# Mutating an antibody Fv against a Solirubrobacterales thermonuclease family protein

Target, a thermonuclease family protein from a Solirubrobacterales bacterium (residues written without a prefix): MAKVDRVVDGDTAKVFVNGQDEYVRYIGIDTPESVKEGAPVECYGKEASRYNEQLLARNPQVRLVFDREKRDQYGRLLAYVYSGPILLQSELLRGGYATTLEIPPNTSKADQFAELESEAREAGRGLWSAC

Starting Fv (heavy chain H: and light chain L:, each numbered sequentially): VH: EVQLQESGPSLVKPSQTLSLTCSVTGVSITDFPANWIRKFPGNKFEYMGYIEPDGSANYNPSLKSRISFTRDTSKNQFYLKLNSVTTEDTATYYCAIGMFSIWGAGTTVTVSS VL: DVVMTQSPVSLPVSLGDQASISCRSSQSLVRSSGTNLLHWFLQKPGQSPKLLIYKASNRASGVPDRFSGSGSGTDFTFKISRVEAEDLGVYFCFQVLYVPLTFGGGTKLEIK

Folding the sequences together gives this model.
């Protein structure tokens, strides 16, 4: 179990786990970048960041499920992130806040995520309408 | 078939508020954002912003002090208000959805005394 | 804001000619995924805009294969391999990566 300290953007959060501060990058998705104050913001980036915050607002305790590689080249944890029964990646994709980004070997949910992305795209949700 | 239709006054006086409606048929507006765009005389487009399903909006900073978007899901409509208009707000106003694949027909608004 | 510069402003052609339109952005429009967030649309006189190419190189549904888009980063090209009368109008590029979204100034495709 990990406790979310804050959302960094739509696909990244700062957590406290095993007595350490860690950054978690959500496996399998890419959200538009949100840049605070004074810099250009990507289309739907603030919305993705806000939705990530909303998903975690009721339960900031998350379960991190790893795939084949646990860390990226920057030292961030790579995980599927569960808040109770909710997989954050699935909700971000379903709502149109993210696109798929599959980076081998961490591809265990690639087919599931592609289906959710297609559903959001066909329904014109989120970035599939605004951008 | 999904269709968008803008409506509102064709003439508005300076300093007044412009109010426009985008009516949507063929799909419910409950699940997707909608965009507002305007085209000035001389083929110059300006993106105005979008409204999300929850009613929150993202506005072009150049208009932020004067513009608001709302919606009514029971009528399947999006709304635009632009305050304190000047002759420089004379344009054809459009709504668009679906990654700009679906546009309304546009409504031309002239701001003149 | 991202400035979008189209050239030429006017493009006179004969029917059957090849047409080529350039669009340059003041900032790169490519995301880390390699996707270029630039669209092309046509507006014919008296009509609403029609999306032709999305994400730099993808034809929208129902768009004939004589229309194509290419380019990456800051330099983008739209081409019509063989111009038909129904293709006349004003073509616009439109960047959708950075808010506010911004448009090119348009290229009028017209008969010589």
């Amino acid at each position: 179990m990990a406790k979310v300290d804050r959302v960094v953007d739509g696909d990244t959060a700062k957590v406290f786990v095993n007595g350490q501060d860690e950054y978690v990058r959500y496996i399998g998705i890419d959200t538009p970048e949100s840049v605070k104050e004074g810099a250009p913001v990507e289309c739907y980036g603030k919305e993705a960041s806000r939705y990530n915050e909303q998903l975690l607002a009721r339960n900031p305790q998350v379960r991190l499920v790893f795939d084949r590689e646990k860390r990226d080249q920057y030292g961030r944890l790579l995980a599927y992130v569960y808040s109770g029964p909710i997989l954050l990646q699935s909700e971000l994709l379903r709502g149109g806040y993210a696109t798929t980004l599959e980076i081998p070997p961490n591809t265990s949910k690639a087919d599931q995520f592609a289906e959710l992305e297609s559903e959001a795209r066909e329904a014109g949700r989120g970035l599939w309408s605004a951008c | 078939e999904v269709q968008l239709q803008e409506s509102g006054p064709s003439l508005v006086k300076p300093s007044q508020t412009l109010s426009l409606t985008c009516s949507v048929t063929g799909v419910s507006i409950t699940d997707f954002p909608a965009n507002w765009i305007r085209k000035f005389p001389g083929n110059k487009f300006e993106y105005m912003g979008y409204i999300e399903p929850d009613g929150s909006a993202n506005y072009n900073p150049s208009l932020k002090s004067r513009i608001s978007f709302t919606r009514d899901t029971s009528k399947n409509q999006f709304y635009l208000k632009l305050n304190s208009v000047t002759t420089e707000d004379t344009a054809t106003y459009y709504c668009a959805i679906g990654m700009f694949s679906i546009w309304g027909a546009g409504t031309t608004v002239t701001v003149s005394s | 804001d991202v400035v979008m510069t189209q050239s030429p402003v006017s493009l006179p052609v004969s029917l059957g000619d090849q047409a080529s339109i350039s669009c340059r952005s003041s900032q790169s429009l490519v995301r880390s995924s390699g996707t270029n967030l630039l669209h092309w649309f046509l507006q014919k006189p008296g009509q609403s805009p029609k999306l032709l190419i999305y994400k730099a190189s993808n034809r929208a549904s129902g768009v004939p294969d004589r229309f194509s888009g290419s380019g990456s980063g800051t330099d983008f090209t739209f081409k019509i391999s063989r111009v038909e009368a129904e293709d006349l109008g004003v073509y616009f590029c439109f960047q959708v990566l950075y808010v506010p979204l911004t448009f090119g100034g348009g290229t009028k495709l017209e008969i010589k």

All structures and changes in binding described here are computational predictions, and none was checked by experiment.

## Trial 1: H:M99N

In CDR-H3, H:M99 rested against W128 and C131 and formed backbone hydrogen bonds with W128 and S129. With asparagine there, the modelled interface deteriorated sharply, and the starting design remained the template. Only the backbone bond to W128 survived. The short, polar amide probably could not cover the tryptophan as methionine had.

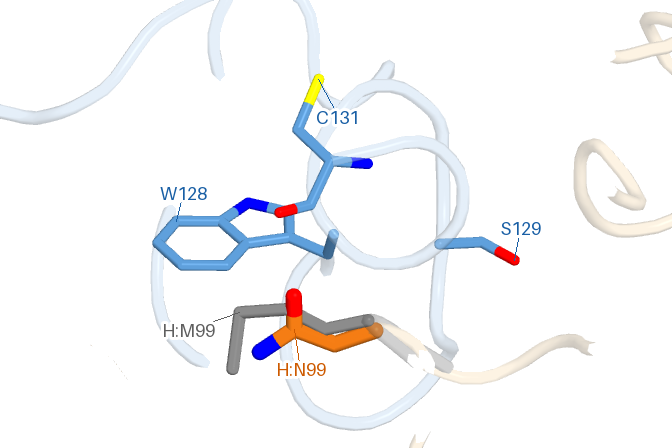
H:M99N beside W128, S129 and C131, with the old side chain gray, the new one orange and target residues blue. The close-ups each come from a single predicted structure, whose polar contacts are dashed; some don't hold up in repeat predictions, and the text doesn't count them.

## Trial 2: H:D54N

H:D54, in CDR-H2, formed a salt bridge with the target's R50. Removing its charge left the modelled interface essentially unchanged, and the template stood. Asparagine made no stable contact, suggesting that the bridge had contributed little, as is common for exposed ion pairs.

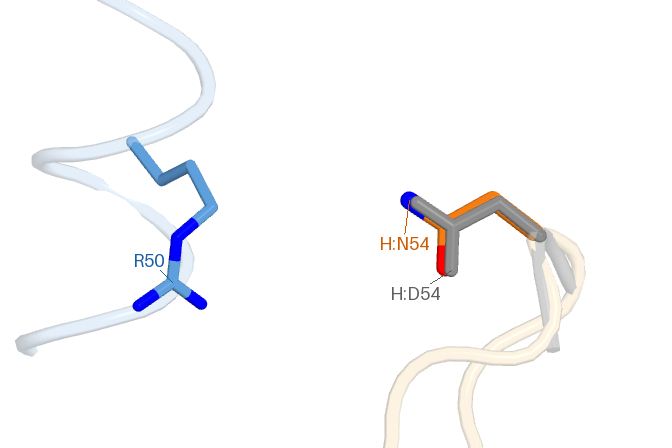
H:D54N with the target's R50.

## Trial 3: H:Y50K + H:N58W

Both of these CDR-H2 residues hydrogen-bonded to E47, and H:Y50 also lay against Y44, E47 and A130. The modelled interface deteriorated severely, so the pair was discarded. The variant could not be placed reliably on the target, leaving its contacts unknown. Losing the tyrosine ring, adding a bulky tryptophan, or both could have been responsible.

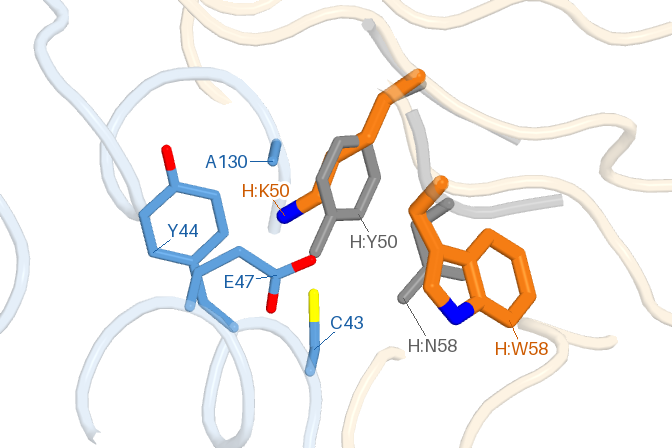
H:Y50K + H:N58W overlaid on the template's pose, with C43, Y44, E47 and A130.

## Trial 4: H:F100V

The ring of H:F100, in CDR-H3, sat against A130 and C131 at the end of the target chain. Valine brought a steep deterioration in the modelled interface and was dropped. No trustworthy binding orientation emerged, but a short, branched side chain plausibly fell short of these residues.

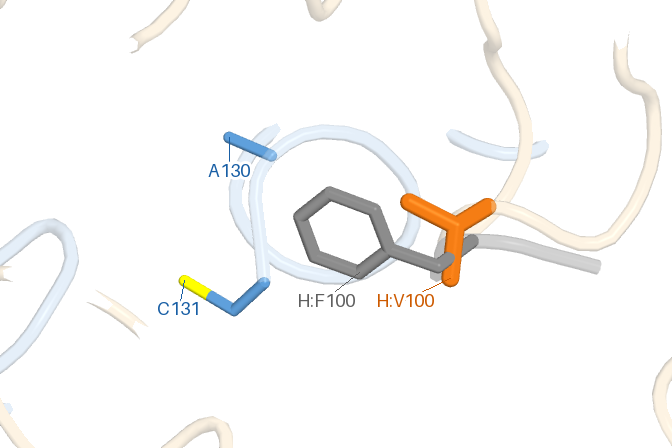
H:F100V near A130 and C131.

## Trial 5: H:F100K

Lysine was next tried in place of the same ring against A130 and C131. The modelled interface improved, and this variant became the template.

H:K100 hydrogen-bonded to the backbone of S129, A130 and C131. The end of a helix exposes carbonyl oxygens, which likely suited a long side chain with a positive tip. The gain came even though H:E52 lost its packing on E47 and its salt bridge with R50, and H:M99 lost its backbone bond to S129.

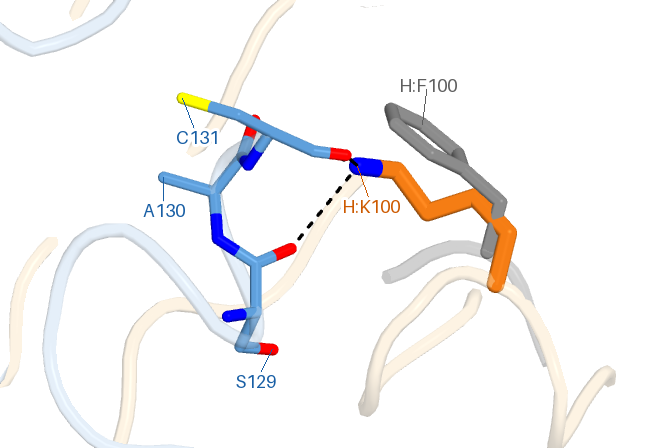
H:F100K with S129, A130 and C131.

## Trial 6: H:F100K template with L:S32R

L:S32, in CDR-L1, only grazed D30. Arginine improved the modelled interface and was carried forward. It formed salt bridges with both D11 and D30, a pair of acidic loop residues that serine had left largely unused. This attraction apparently outweighed the nearby positive charge of R25.

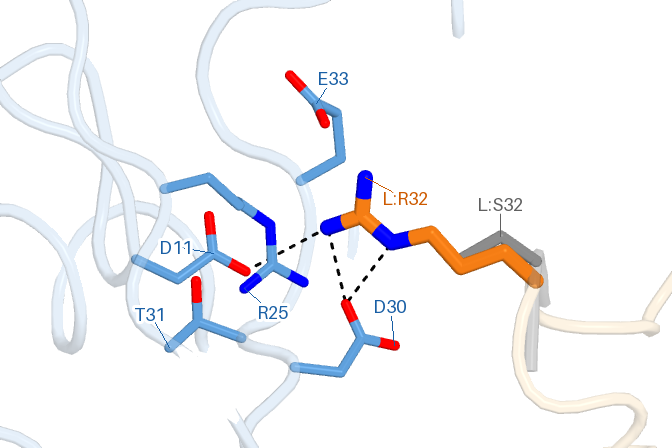
L:S32R among D11, R25, D30, T31 and E33.

## Trial 7: L:L97Y

In CDR-L3, L:L97 leaned on E42 and shared a backbone hydrogen bond with C43. The modelled interface deteriorated with tyrosine, so the template kept leucine. Both contacts persisted, while L:K55 lost its packing on W128. The local contacts did not explain the decline.

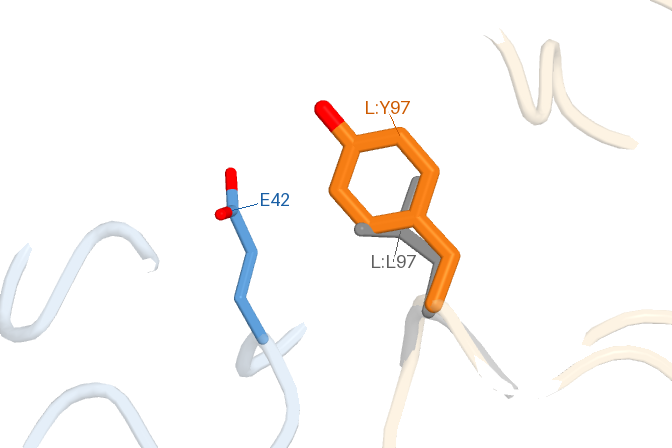
L:L97Y next to E42.

## Trial 8: H:I97V + H:K100I

In CDR-H3, H:I97 just brushed S129, while H:K100 bonded to the backbone of S129, A130 and C131. Together the mutations caused the modelled interface to deteriorate greatly, and neither was kept.

H:V97 still brushed S129, but H:I100 made only glancing contact with S129 and A130. Elsewhere, H:N58 gained a hydrogen bond to E47, L:K55 left W128, and L:L101 left C131. Loss of the lysine's bonds seemed the likeliest cause, in line with the poor showing of valine at H:100, although neither mutation was tested alone.

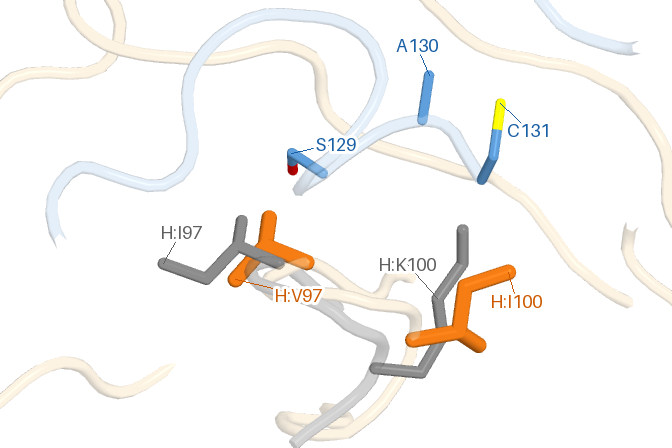
H:I97V + H:K100I with S129, A130 and C131.

## Trial 9: H:F32I + L:L97K

H:F32, in CDR-H1, skimmed A123, G124 and S129, and L:L97 lay against E42 with its backbone bonded to C43. This pair improved the modelled interface, and both entered the template.

H:I32 kept the same faint contacts. L:K97 retained the backbone bond but no longer packed on E42, while L:Q27 settled against P40 and L:K55 lost contact with W128. A positive charge may have suited this acidic region, but no salt bridge from L:K97 appeared, and the gain could not be assigned to either mutation.

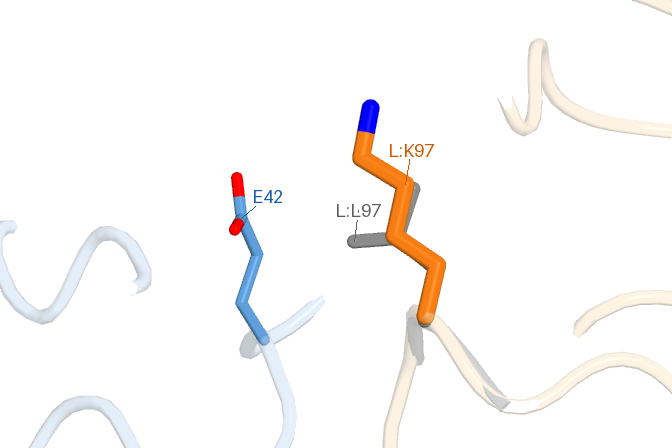
L:L97K beside E42.

## Trial 10: L:Y98K

L:Y98, in CDR-L3, covered P40 and E42. Lysine made the modelled interface deteriorate and was not adopted. It still touched E42, but left P40 and came close to the like-charged K36. L:K97 gained packing and a salt bridge with E42, while L:Q27 lost P40 and L:L101 lost C131. Reduced cover of the proline, together with repulsion, probably outweighed the new ion pair.

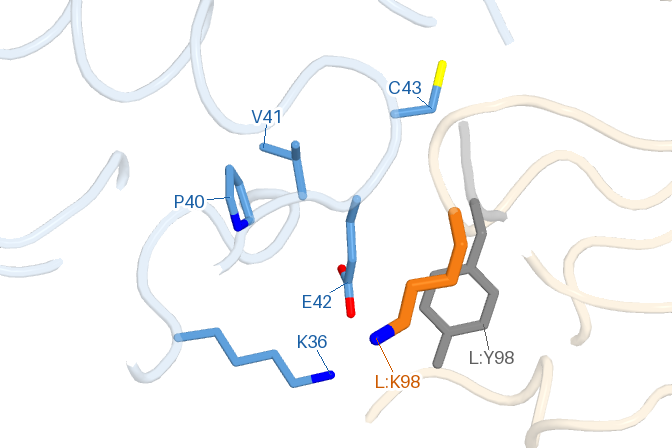
L:Y98K with K36, P40, V41, E42 and C43.

## Trial 11: H:N35G

H:N35, in CDR-H1, hydrogen-bonded to the backbone of S129. The modelled interface held about level with glycine, and the template retained asparagine. Glycine had no lasting target contact, and H:P33 lost its backbone bond to S129 while gaining packing on R125. Those two bonds appeared dispensable, perhaps because the new packing compensated.

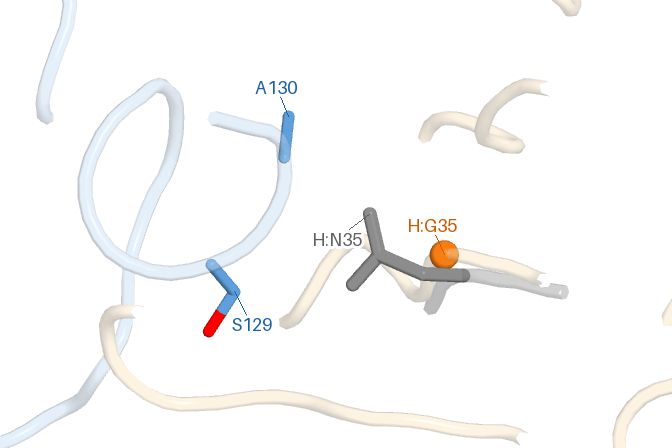
H:N35G near S129 and A130.

## Trial 12: H:Y50Q

H:Y50 lay against Y44, E47 and A130, with a hydrogen bond to E47. A large deterioration of the modelled interface followed, and the mutation was set aside. Glutamine touched only A130. H:N58 picked up a bond to E47, but L:Q27 lost P40 and L:V99 lost its packing on V41. A flexible amide seemed a poor substitute for the broad ring.

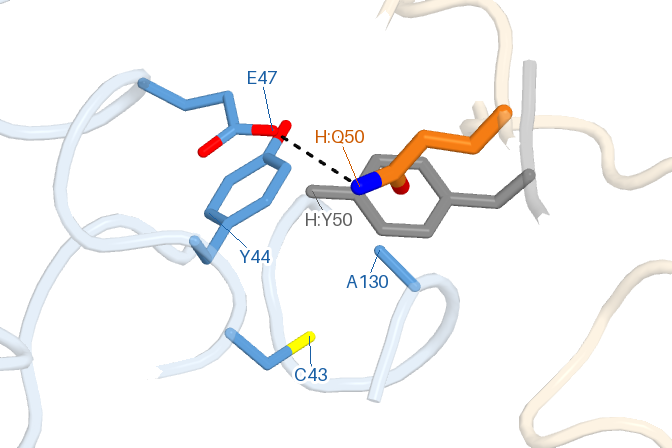
H:Y50Q with C43, Y44, E47 and A130.

## Trial 13: L:V99L

In CDR-L3, L:V99 packed against V41 and C43 and formed a backbone hydrogen bond with V41. The modelled interface improved with leucine, giving a new template. L:L99 kept the backbone bond and the C43 contact but no longer packed on V41. The longer side chain may have fitted C43 better, though no added contact accounted for the gain.

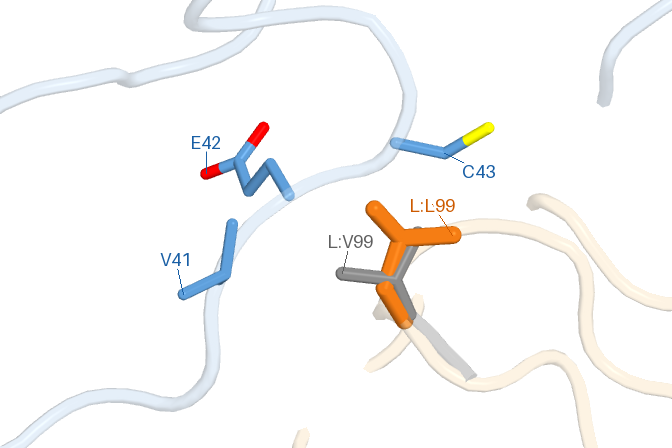
L:V99L beside V41, E42 and C43.

## Trial 14: H:Y50F

This mutation removed the hydroxyl from H:Y50, which bonded to E47 and rested on Y44, E47 and A130. The modelled interface neither improved nor deteriorated appreciably, and tyrosine stayed. Phenylalanine preserved all three packing contacts without the hydrogen bond, and H:K100 regained a bond to the A130 backbone. Set beside the glutamine result, this suggested that the ring mattered more than the hydroxyl.

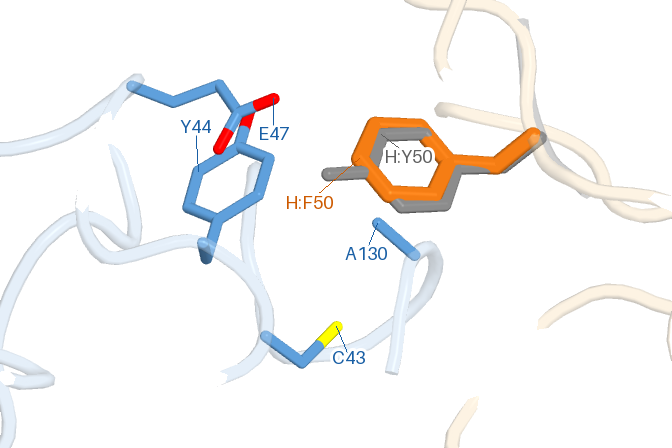
H:Y50F with C43, Y44, E47 and A130.

## Trial 15: H:P33T

H:P33, in CDR-H1, nestled against G126, S129 and A130, with a backbone hydrogen bond to S129. On substitution with threonine the modelled interface deteriorated, so proline was retained. The bond and the A130 contact remained, but packing on G126 and S129 disappeared. H:K100 gained a bond to the A130 backbone, and L:L101 lost C131. Proline's compact, rigid ring probably matched these small residues more closely.

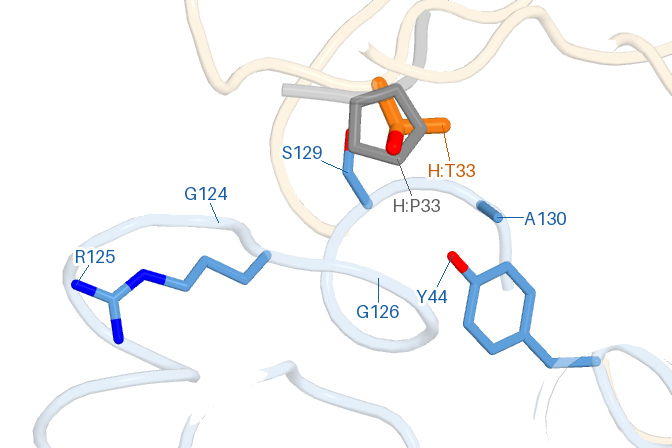
H:P33T with Y44, G124, R125, G126, S129 and A130.

## The final design

The best design was the template from trial 13, carrying H:F32I + H:F100K + L:S32R + L:L97K + L:V99L. Its modelled interface was confidently predicted and greatly improved over the start.

Final sequence: VH: EVQLQESGPSLVKPSQTLSLTCSVTGVSITDIPANWIRKFPGNKFEYMGYIEPDGSANYNPSLKSRISFTRDTSKNQFYLKLNSVTTEDTATYYCAIGMKSIWGAGTTVTVSS VL: DVVMTQSPVSLPVSLGDQASISCRSSQSLVRRSGTNLLHWFLQKPGQSPKLLIYKASNRASGVPDRFSGSGSGTDFTFKISRVEAEDLGVYFCFQVKYLPLTFGGGTKLEIK

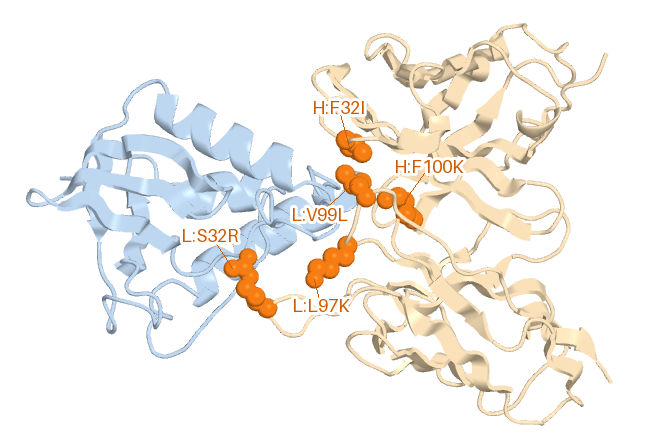
The final complex, with the target pale blue, the binder pale orange and side chains that differ from the start as orange spheres.

## What the target wants from a binder

At the target's terminal stretch, W128 to C131, the predictions favored lysine at H:100 to bond with the backbone, methionine at H:99 to cover W128, and proline at H:33 against G126, S129 and A130. Beside Y44, E47 and A130, they favored an aromatic ring at H:50, with tyrosine and phenylalanine about equal.

The acidic pair D11 and D30 was best served by arginine at L:32, alongside L:R31, which bridged D30 and E42. Along P40 to C43, the models favored tyrosine at L:98 and leucine at L:99, with backbone bonds from L:97 and L:99 holding the loop. Lysine at L:97 was supported only in combination with H:F32I.

The predictions argued against short, branched side chains at H:100, polar replacements like those tried at H:33, H:50 and H:99, tyrosine at L:97, and positive charge at L:98 near K36. The salt bridge from H:54 and the hydrogen bonds from H:35 and the H:50 hydroxyl could each be given up with little change in predicted binding.